The target is the small ribosomal subunit protein bS20 from an Alphaproteobacteria bacterium, and the binder is a 118-residue nanobody. The site spans two helical stretches, rich in basic and hydrophobic side chains, and the loops that follow them.

Target sequence: MADHKSALKRIRQTKVRTARNKDRISRIRTFIKKFISSLGSKDANATFKAAQSEIQRGVTKGVLHKNTAGRKISRLNKMLKASEVK

Starting nanobody: QVQLVESGGGLVQAGGSLRLSCVVSGSDFDFDLMGWYRQAPGKQRELVAAILDDDDLVYVDSVKGRFTISKDNAKKTVYLQMNSLKPEDTADYFCNLMRLGGGVTSVWGQGTQVTVSS

This is the structural model for those sequences.
């Protein structure tokens, strides 16, 4: 009986943690898409910094490994430079 | 050497539709990002829509629900289906391809003019 109640609590806590992680990943994706939609415009640098900050928060929140975050940020920076005409 | 050729532009009345094509030649159909940009006279070139290497799609708010980006791997072509066109969509439309691996590659087409009359 005690193991059943502990198992139900563990299932409930896992569900809440999974939802938070999904929300954090979705937020990171939203900021990345906002940056991509700003390519070529004067807003691109500001949206890059916002996306970078959200990716770094993903590391802090445990949804991204720091090496994965570094690769994501490097790729966005390359997009920024590649989008400059002239 | 990668080359992009846009086609499908023209004159159309407001509310009409056009389909733009961007054919990739001189290489495999391989990219980190391909996108359509537009430039109206006196304005900066701005993104309209993009397709990423994981097939995720990006649209600017002004075209959501009206424009659709898609690709055909066999034809090495990226499309922009433009519906419910408005005079403010009038611009030169440019295709861009980016490869972001070891060396960064960014290639632009020559553009195709879209003119939407009232």

All structures and binding effects here are model predictions, and experiments might show otherwise. Numbering is sequential along each chain and follows no antibody scheme. Every substitution is made in the nanobody, on the best design so far, called the baseline.

The first variant is Asp56Glu/Leu57Thr, in CDR2. Asp56 forms a salt bridge with target Lys33, and Leu57 makes a backbone hydrogen bond to the same lysine. Swapping in the pair is predicted to give a stronger binder, and both substitutions enter the baseline. Glu56 keeps the bridge and also packs against the lysine, while Thr57 only grazes it. The longer acid may reach its partner more comfortably, though the two effects cannot be separated.

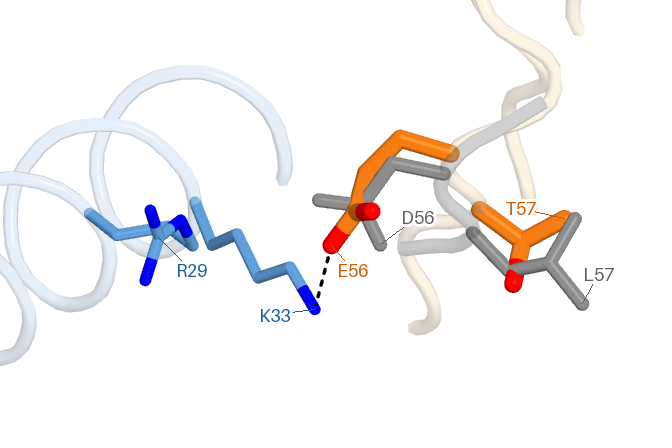
Asp56Glu/Leu57Thr near target Arg29 and Lys33, with old side chains in gray, new ones in orange and target residues in blue. In every panel, a dashed line is a polar contact in that particular model; the description keeps to bonds found in a majority of the models.

Leu33Met/Leu100Val alters two leucines that rest on target Met79, one in CDR1 and one in CDR3. Leu100 also packs on target Lys78 and makes a backbone hydrogen bond to it. The variant is predicted to bind worse. Met33 contacts target Ile36 and Leu39 instead, and Val100 keeps the packing without the hydrogen bond. The backbone bond between framework Leu47 and target Leu39 also disappears, suggesting a less well seated interface.

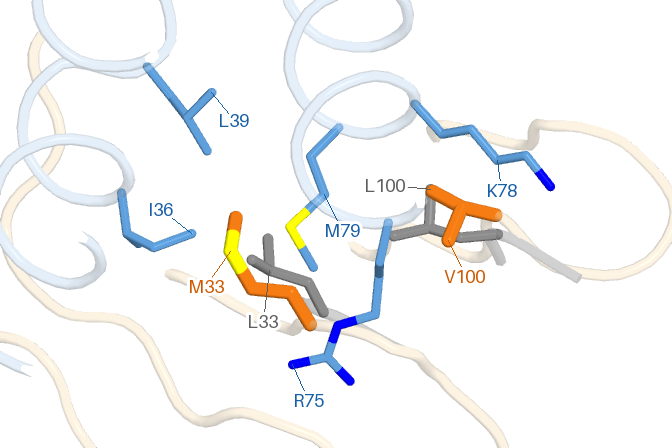
Leu33Met/Leu100Val with target Ile36, Leu39, Arg75, Lys78 and Met79.

Leu33Tyr/Ser106Asp replaces the CDR1 leucine on target Met79 and a CDR3 serine that packs on target Ala82 and hydrogen-bonds to its backbone. With both in place, the target is expected to be engaged far worse than by the baseline. No reliable pose emerges. Tyrosine may be too large, and aspartate would be a poor partner for a backbone carbonyl.

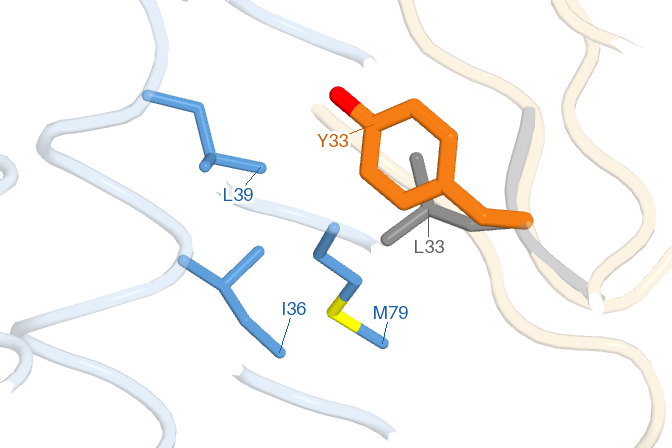
Leu33Tyr, laid onto the earlier design's pose, with target Ile36, Leu39 and Met79.

Leu100Glu/Val104Tyr changes two CDR3 residues that lie against target Lys78, with Leu100 also covering target Met79. Modelling suggests much poorer binding, and the complex has no dependable arrangement. An acid might seem suited to a lysine, but here it probably sacrifices hydrophobic packing, and the tyrosine may add crowding.

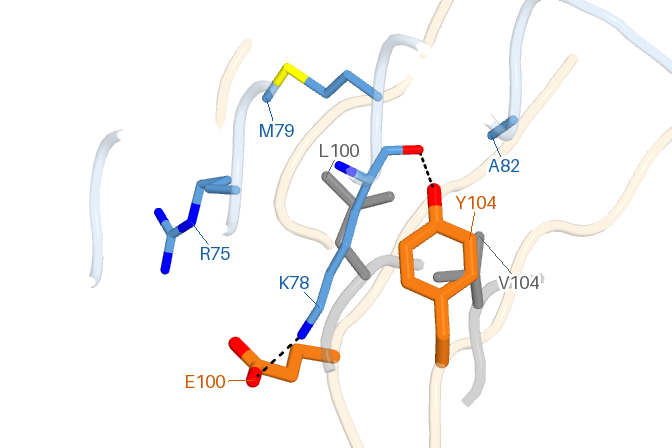
Leu100Glu/Val104Tyr with target Arg75, Lys78, Met79 and Ala82.

Leu33Phe/Val58Pro pairs the Met79-facing leucine with a CDR2 valine that spans target Lys33, Ile36 and Ser37. This variant is dropped, as it is predicted to bind worse. Phe33 packs on target Leu39 instead of Met79, and Pro58 retains only the Ile36 contact. A new backbone hydrogen bond from nanobody Tyr59 to target Ser37 apparently does not compensate.

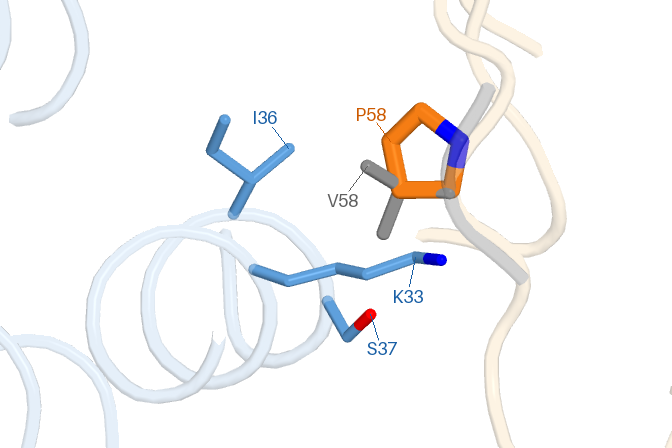
Val58Pro with target Lys33, Ile36 and Ser37.

Glu56Tyr/Leu100Glu replaces the acid paired with target Lys33 and the leucine on target Lys78 and Met79. The swap is expected to leave a much weaker binder. Its placement is uncertain, but giving up a salt bridge while putting charge on a hydrophobic patch is a plausible cause.

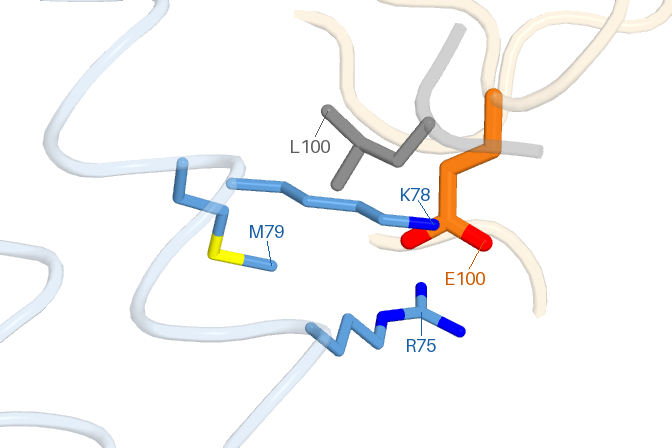
Leu100Glu, laid onto the earlier design's pose, with target Arg75, Lys78 and Met79.

Ala50Val/Glu56Leu changes a CDR2 alanine that just brushes target Ile36, along with the acid bridging to target Lys33. The variant binds far worse in the model. Val50 gains no further contact, and Leu56 packs on the lysine without a salt bridge. Framework contacts with target Ser37 and Leu39 are also lost. Packing alone seems not to replace the charge at position 56, although the valine may share the blame.

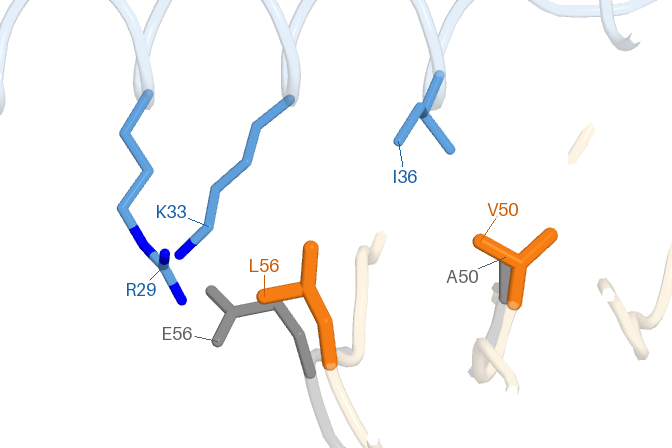
Ala50Val/Glu56Leu with target Arg29, Lys33 and Ile36.

In Asp32Arg/Tyr59His, the original CDR1 aspartate holds target Arg75 by a salt bridge and a backbone hydrogen bond, while the CDR2 tyrosine hardly reaches target Ser37. With these substitutions, predicted engagement is far worse than for the baseline. No trustworthy pose is found, and repulsion between the two arginines is the likeliest explanation.

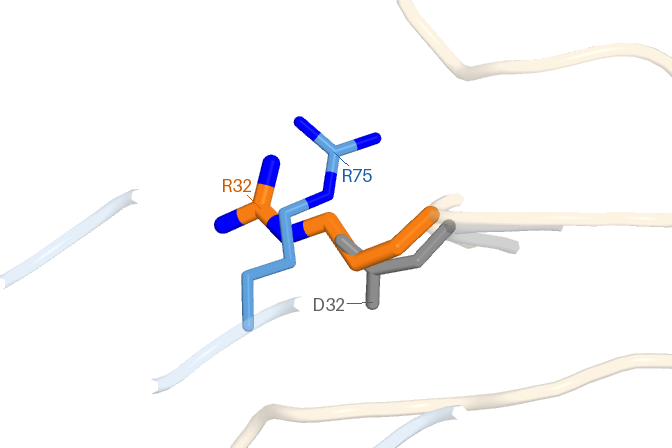
Asp32Arg with target Arg75.

Thr57Ile/Leu100Trp enlarges a residue at the edge of target Lys33 and the leucine on target Lys78 and Met79. The calculation suggests poorer binding. Ile57 makes no lasting contact, and Trp100 keeps the packing but loses the backbone hydrogen bond. The nanobody shifts, perhaps to accommodate the indole. Its Asp54 and Asp61 form new salt bridges, but the bridge from Asp32 to target Arg75 and the backbone bond from Leu47 to target Leu39 break.

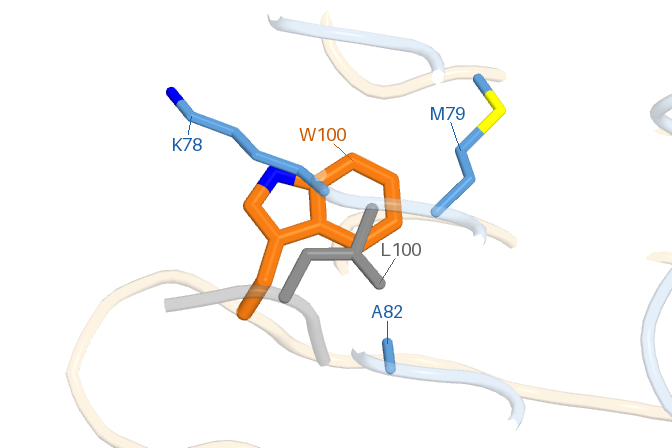
Leu100Trp, with the old binder laid onto the new pose, beside target Lys78, Met79 and Ala82.

Asp32Gln/Leu100Tyr replaces a partner of target Arg75 and the leucine over target Lys78 and Met79. This variant is set aside, with far worse predicted binding. Gln32 scarcely touches the arginine. Tyr100 extends its packing to that arginine but loses the backbone hydrogen bond, and framework contacts with target Ser37 and Leu39 fall away. Added aromatic surface apparently cannot offset these losses.

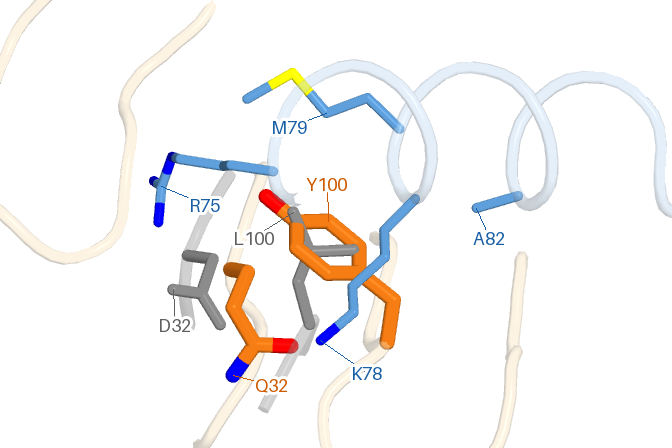
Asp32Gln/Leu100Tyr with target Arg75, Lys78, Met79 and Ala82.

Asp30Ser/Gly101Lys alters a CDR1 residue with no consistent target contact and a CDR3 glycine that lightly touches target Lys78. Swapping them in yields a stronger predicted binder, which becomes the baseline. Neither new residue holds a steady contact, so direct interactions do not explain the gain. Nanobody Gly102 now makes a backbone hydrogen bond to target Lys78 and Met98 packs on target Met79, so CDR3 may have settled differently.

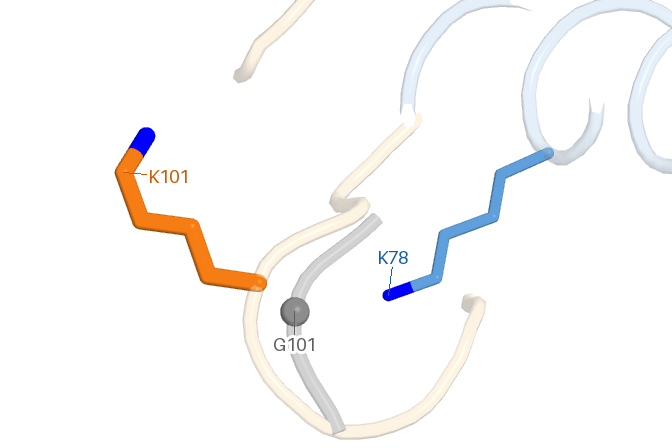
Gly101Lys with target Lys78.

Met98Ala/Gly102Arg lies within CDR3, where Met98 packs on target Met79, Ala82 and Ser83, and Gly102 has the backbone bond to target Lys78. The variant is predicted to bind better, and both substitutions are carried forward. Ala98 only skims target Ala82, and Arg102 has no stable contact. However, framework Tyr37 and Trp108 now pack on target Ser83, and nanobody Val104 reaches target Lys81. Removing the methionine may let the helix end sit closer, though the arginine's share is unknown.

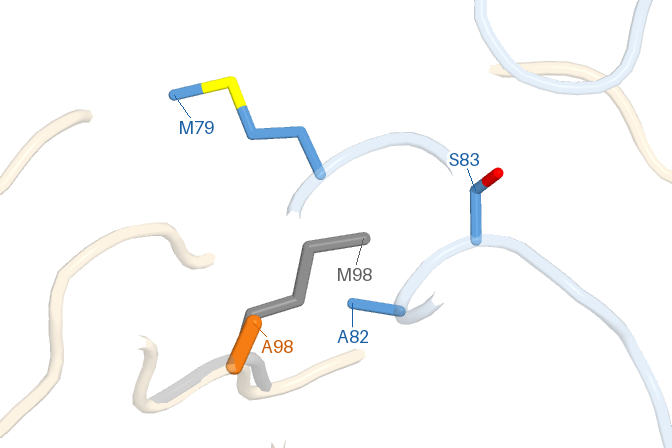
Met98Ala with target Met79, Ala82 and Ser83.

Ala50Tyr/Ser106Tyr replaces the alanine near target Ile36 and the serine bonded to the backbone of target Ala82. With both tyrosines present, the modelled engagement is far worse than the baseline's. The nanobody cannot be placed with confidence, possibly because neither position has room for a ring.

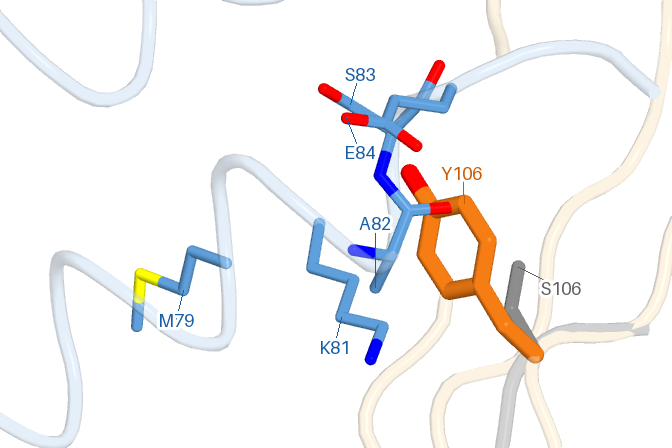
Ser106Tyr, laid onto the earlier design's pose, with target Met79 and Lys81 through Glu84.

Asn96Tyr/Ser106Thr changes two CDR3 residues beside target Ala82, the asparagine in marginal contact and the serine hydrogen-bonded. Modelling points to much poorer binding, with no reliable pose. Threonine retains a hydroxyl, so the cause may be its extra methyl, the bulk of Tyr96, or both.

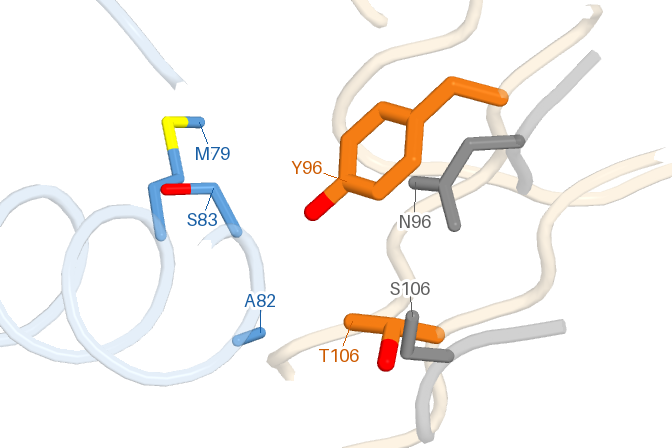
Asn96Tyr/Ser106Thr with target Met79, Ala82 and Ser83.

Asp32Glu/Leu52Phe lengthens the acid on target Arg75 and enlarges a CDR2 leucine that packs on target Ile36. The variant is not kept, since predicted binding is worse. The pose shifts: Glu32 has no steady contact, Phe52 moves to target Arg75 and Met79, and framework Arg45 leaves target Val85. Keeping the charge does not preserve the bridge here, perhaps because of the added length or because the ring displaces the nanobody.

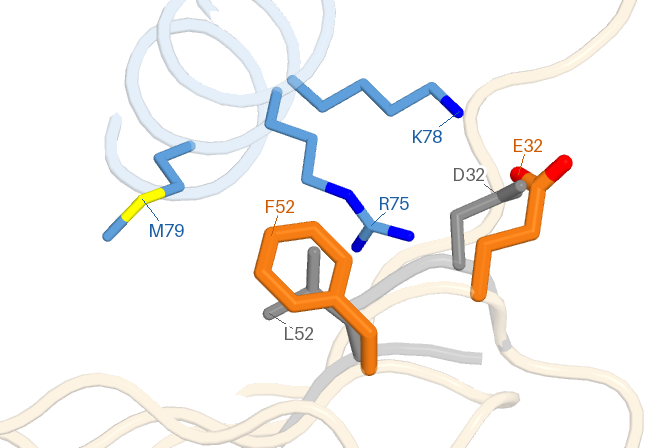
Asp32Glu/Leu52Phe, with the old binder laid onto the new pose, beside target Arg75, Lys78 and Met79.

Ala98Phe/Lys101Gly replaces the alanine next to target Ala82 and a lysine that now lies near the like-charged target Arg75. Introducing the pair is predicted to weaken the binder greatly, and no credible pose results. Earlier baselines accommodated Gly101, so suspicion falls on the rigid phenyl ring, in a space that accepts alanine or flexible methionine.

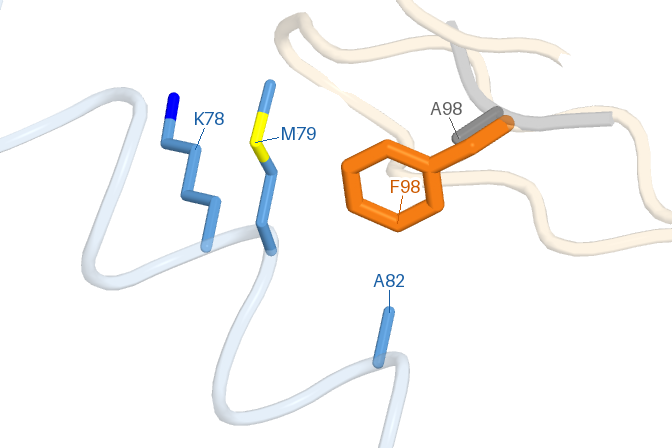
Ala98Phe with target Lys78, Met79 and Ala82.

Asp53Ile/Leu100Tyr changes a CDR2 aspartate that also bridges to target Arg75, together with the leucine on target Lys78 and Met79. The variant is computed to bind far worse, and its pose is unresolved. Losing the charge pair probably compounds a poor fit at position 100.

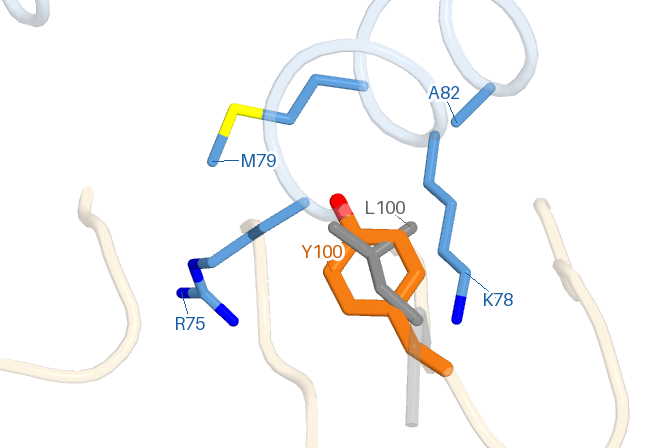
Leu100Tyr, laid onto the earlier design's pose, with target Arg75, Lys78, Met79 and Ala82.

Glu56Tyr/Ser106Gly removes the side chains that bond to target Lys33 and to the backbone of target Ala82. With these changes, the target is predicted to be held far less well than by the baseline. The nanobody moves, Tyr56 lands on target Arg75, and Gly106 just reaches target Val85. Nanobody Asp53 gains a bridge to target Lys78, but Asp32 loses its bridge to target Arg75. The two original residues may help keep the surfaces in register.

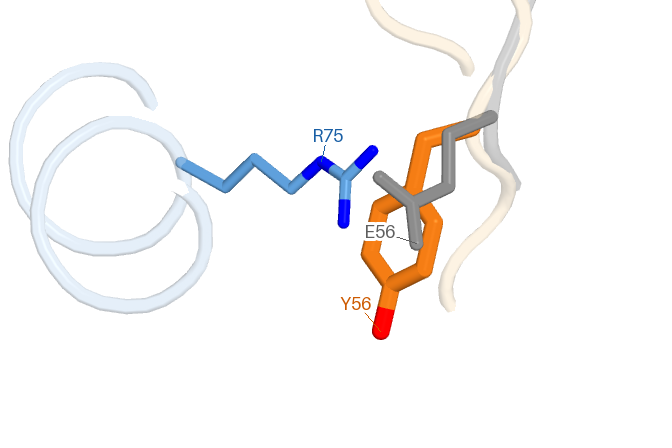
Glu56Tyr, with the old binder laid onto the new pose, beside target Arg75.

Asp32Lys/Leu52Asp replaces the CDR1 acid on target Arg75 and the leucine on target Ile36. The prediction indicates much poorer binding, without a dependable pose. A cation facing arginine and a carboxylate facing isoleucine are both likely mismatches.

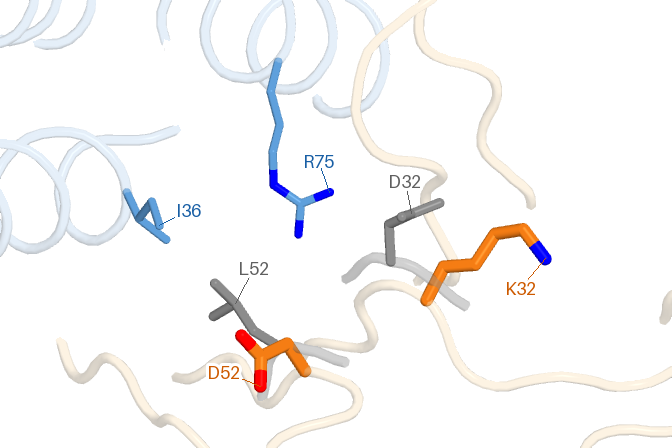
Asp32Lys/Leu52Asp, laid onto the earlier design's pose, with target Ile36 and Arg75.

The best design overall carries Asp30Ser/Asp56Glu/Leu57Thr/Met98Ala/Gly101Lys/Gly102Arg. It is predicted to bind far better than the starting nanobody, with a confidently modelled interface.

Final nanobody: QVQLVESGGGLVQAGGSLRLSCVVSGSDFSFDLMGWYRQAPGKQRELVAAILDDDETVYVDSVKGRFTISKDNAKKTVYLQMNSLKPEDTADYFCNLARLKRGVTSVWGQGTQVTVSS

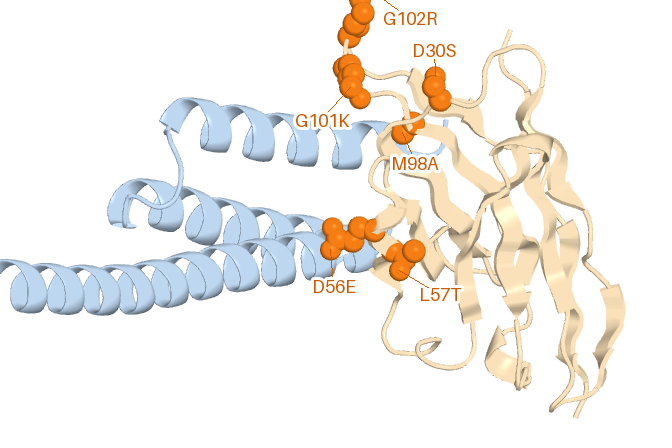
The final complex, with the target in pale blue, the nanobody in pale orange and side chains that differ from the start as orange spheres.

Because substitutions came in pairs, preferences at single positions remain inferences. The predictions favor acids facing the target's basic residues: nanobody Asp32 and Asp53 for target Arg75, and Glu56 for target Lys33. They favor medium aliphatic side chains on its hydrophobic surface, with Leu33 and Leu100 on target Met79, Leu52 and Val58 on target Ile36, and Val104 along target Lys78 and Lys81. Near target Ala82 they favor small residues, with alanine at position 98 and the hydrogen-bonding Ser106.

The framework carries part of the interface too, through the backbone bond from Leu47 to target Leu39 and the packing of Tyr37 and Trp108 on target Ser83. The predictions disfavor removing or reversing the paired acids, placing charge at positions 52 or 100, and adding aromatic bulk: every variant that introduces phenylalanine, tyrosine or tryptophan is predicted to bind worse than its baseline.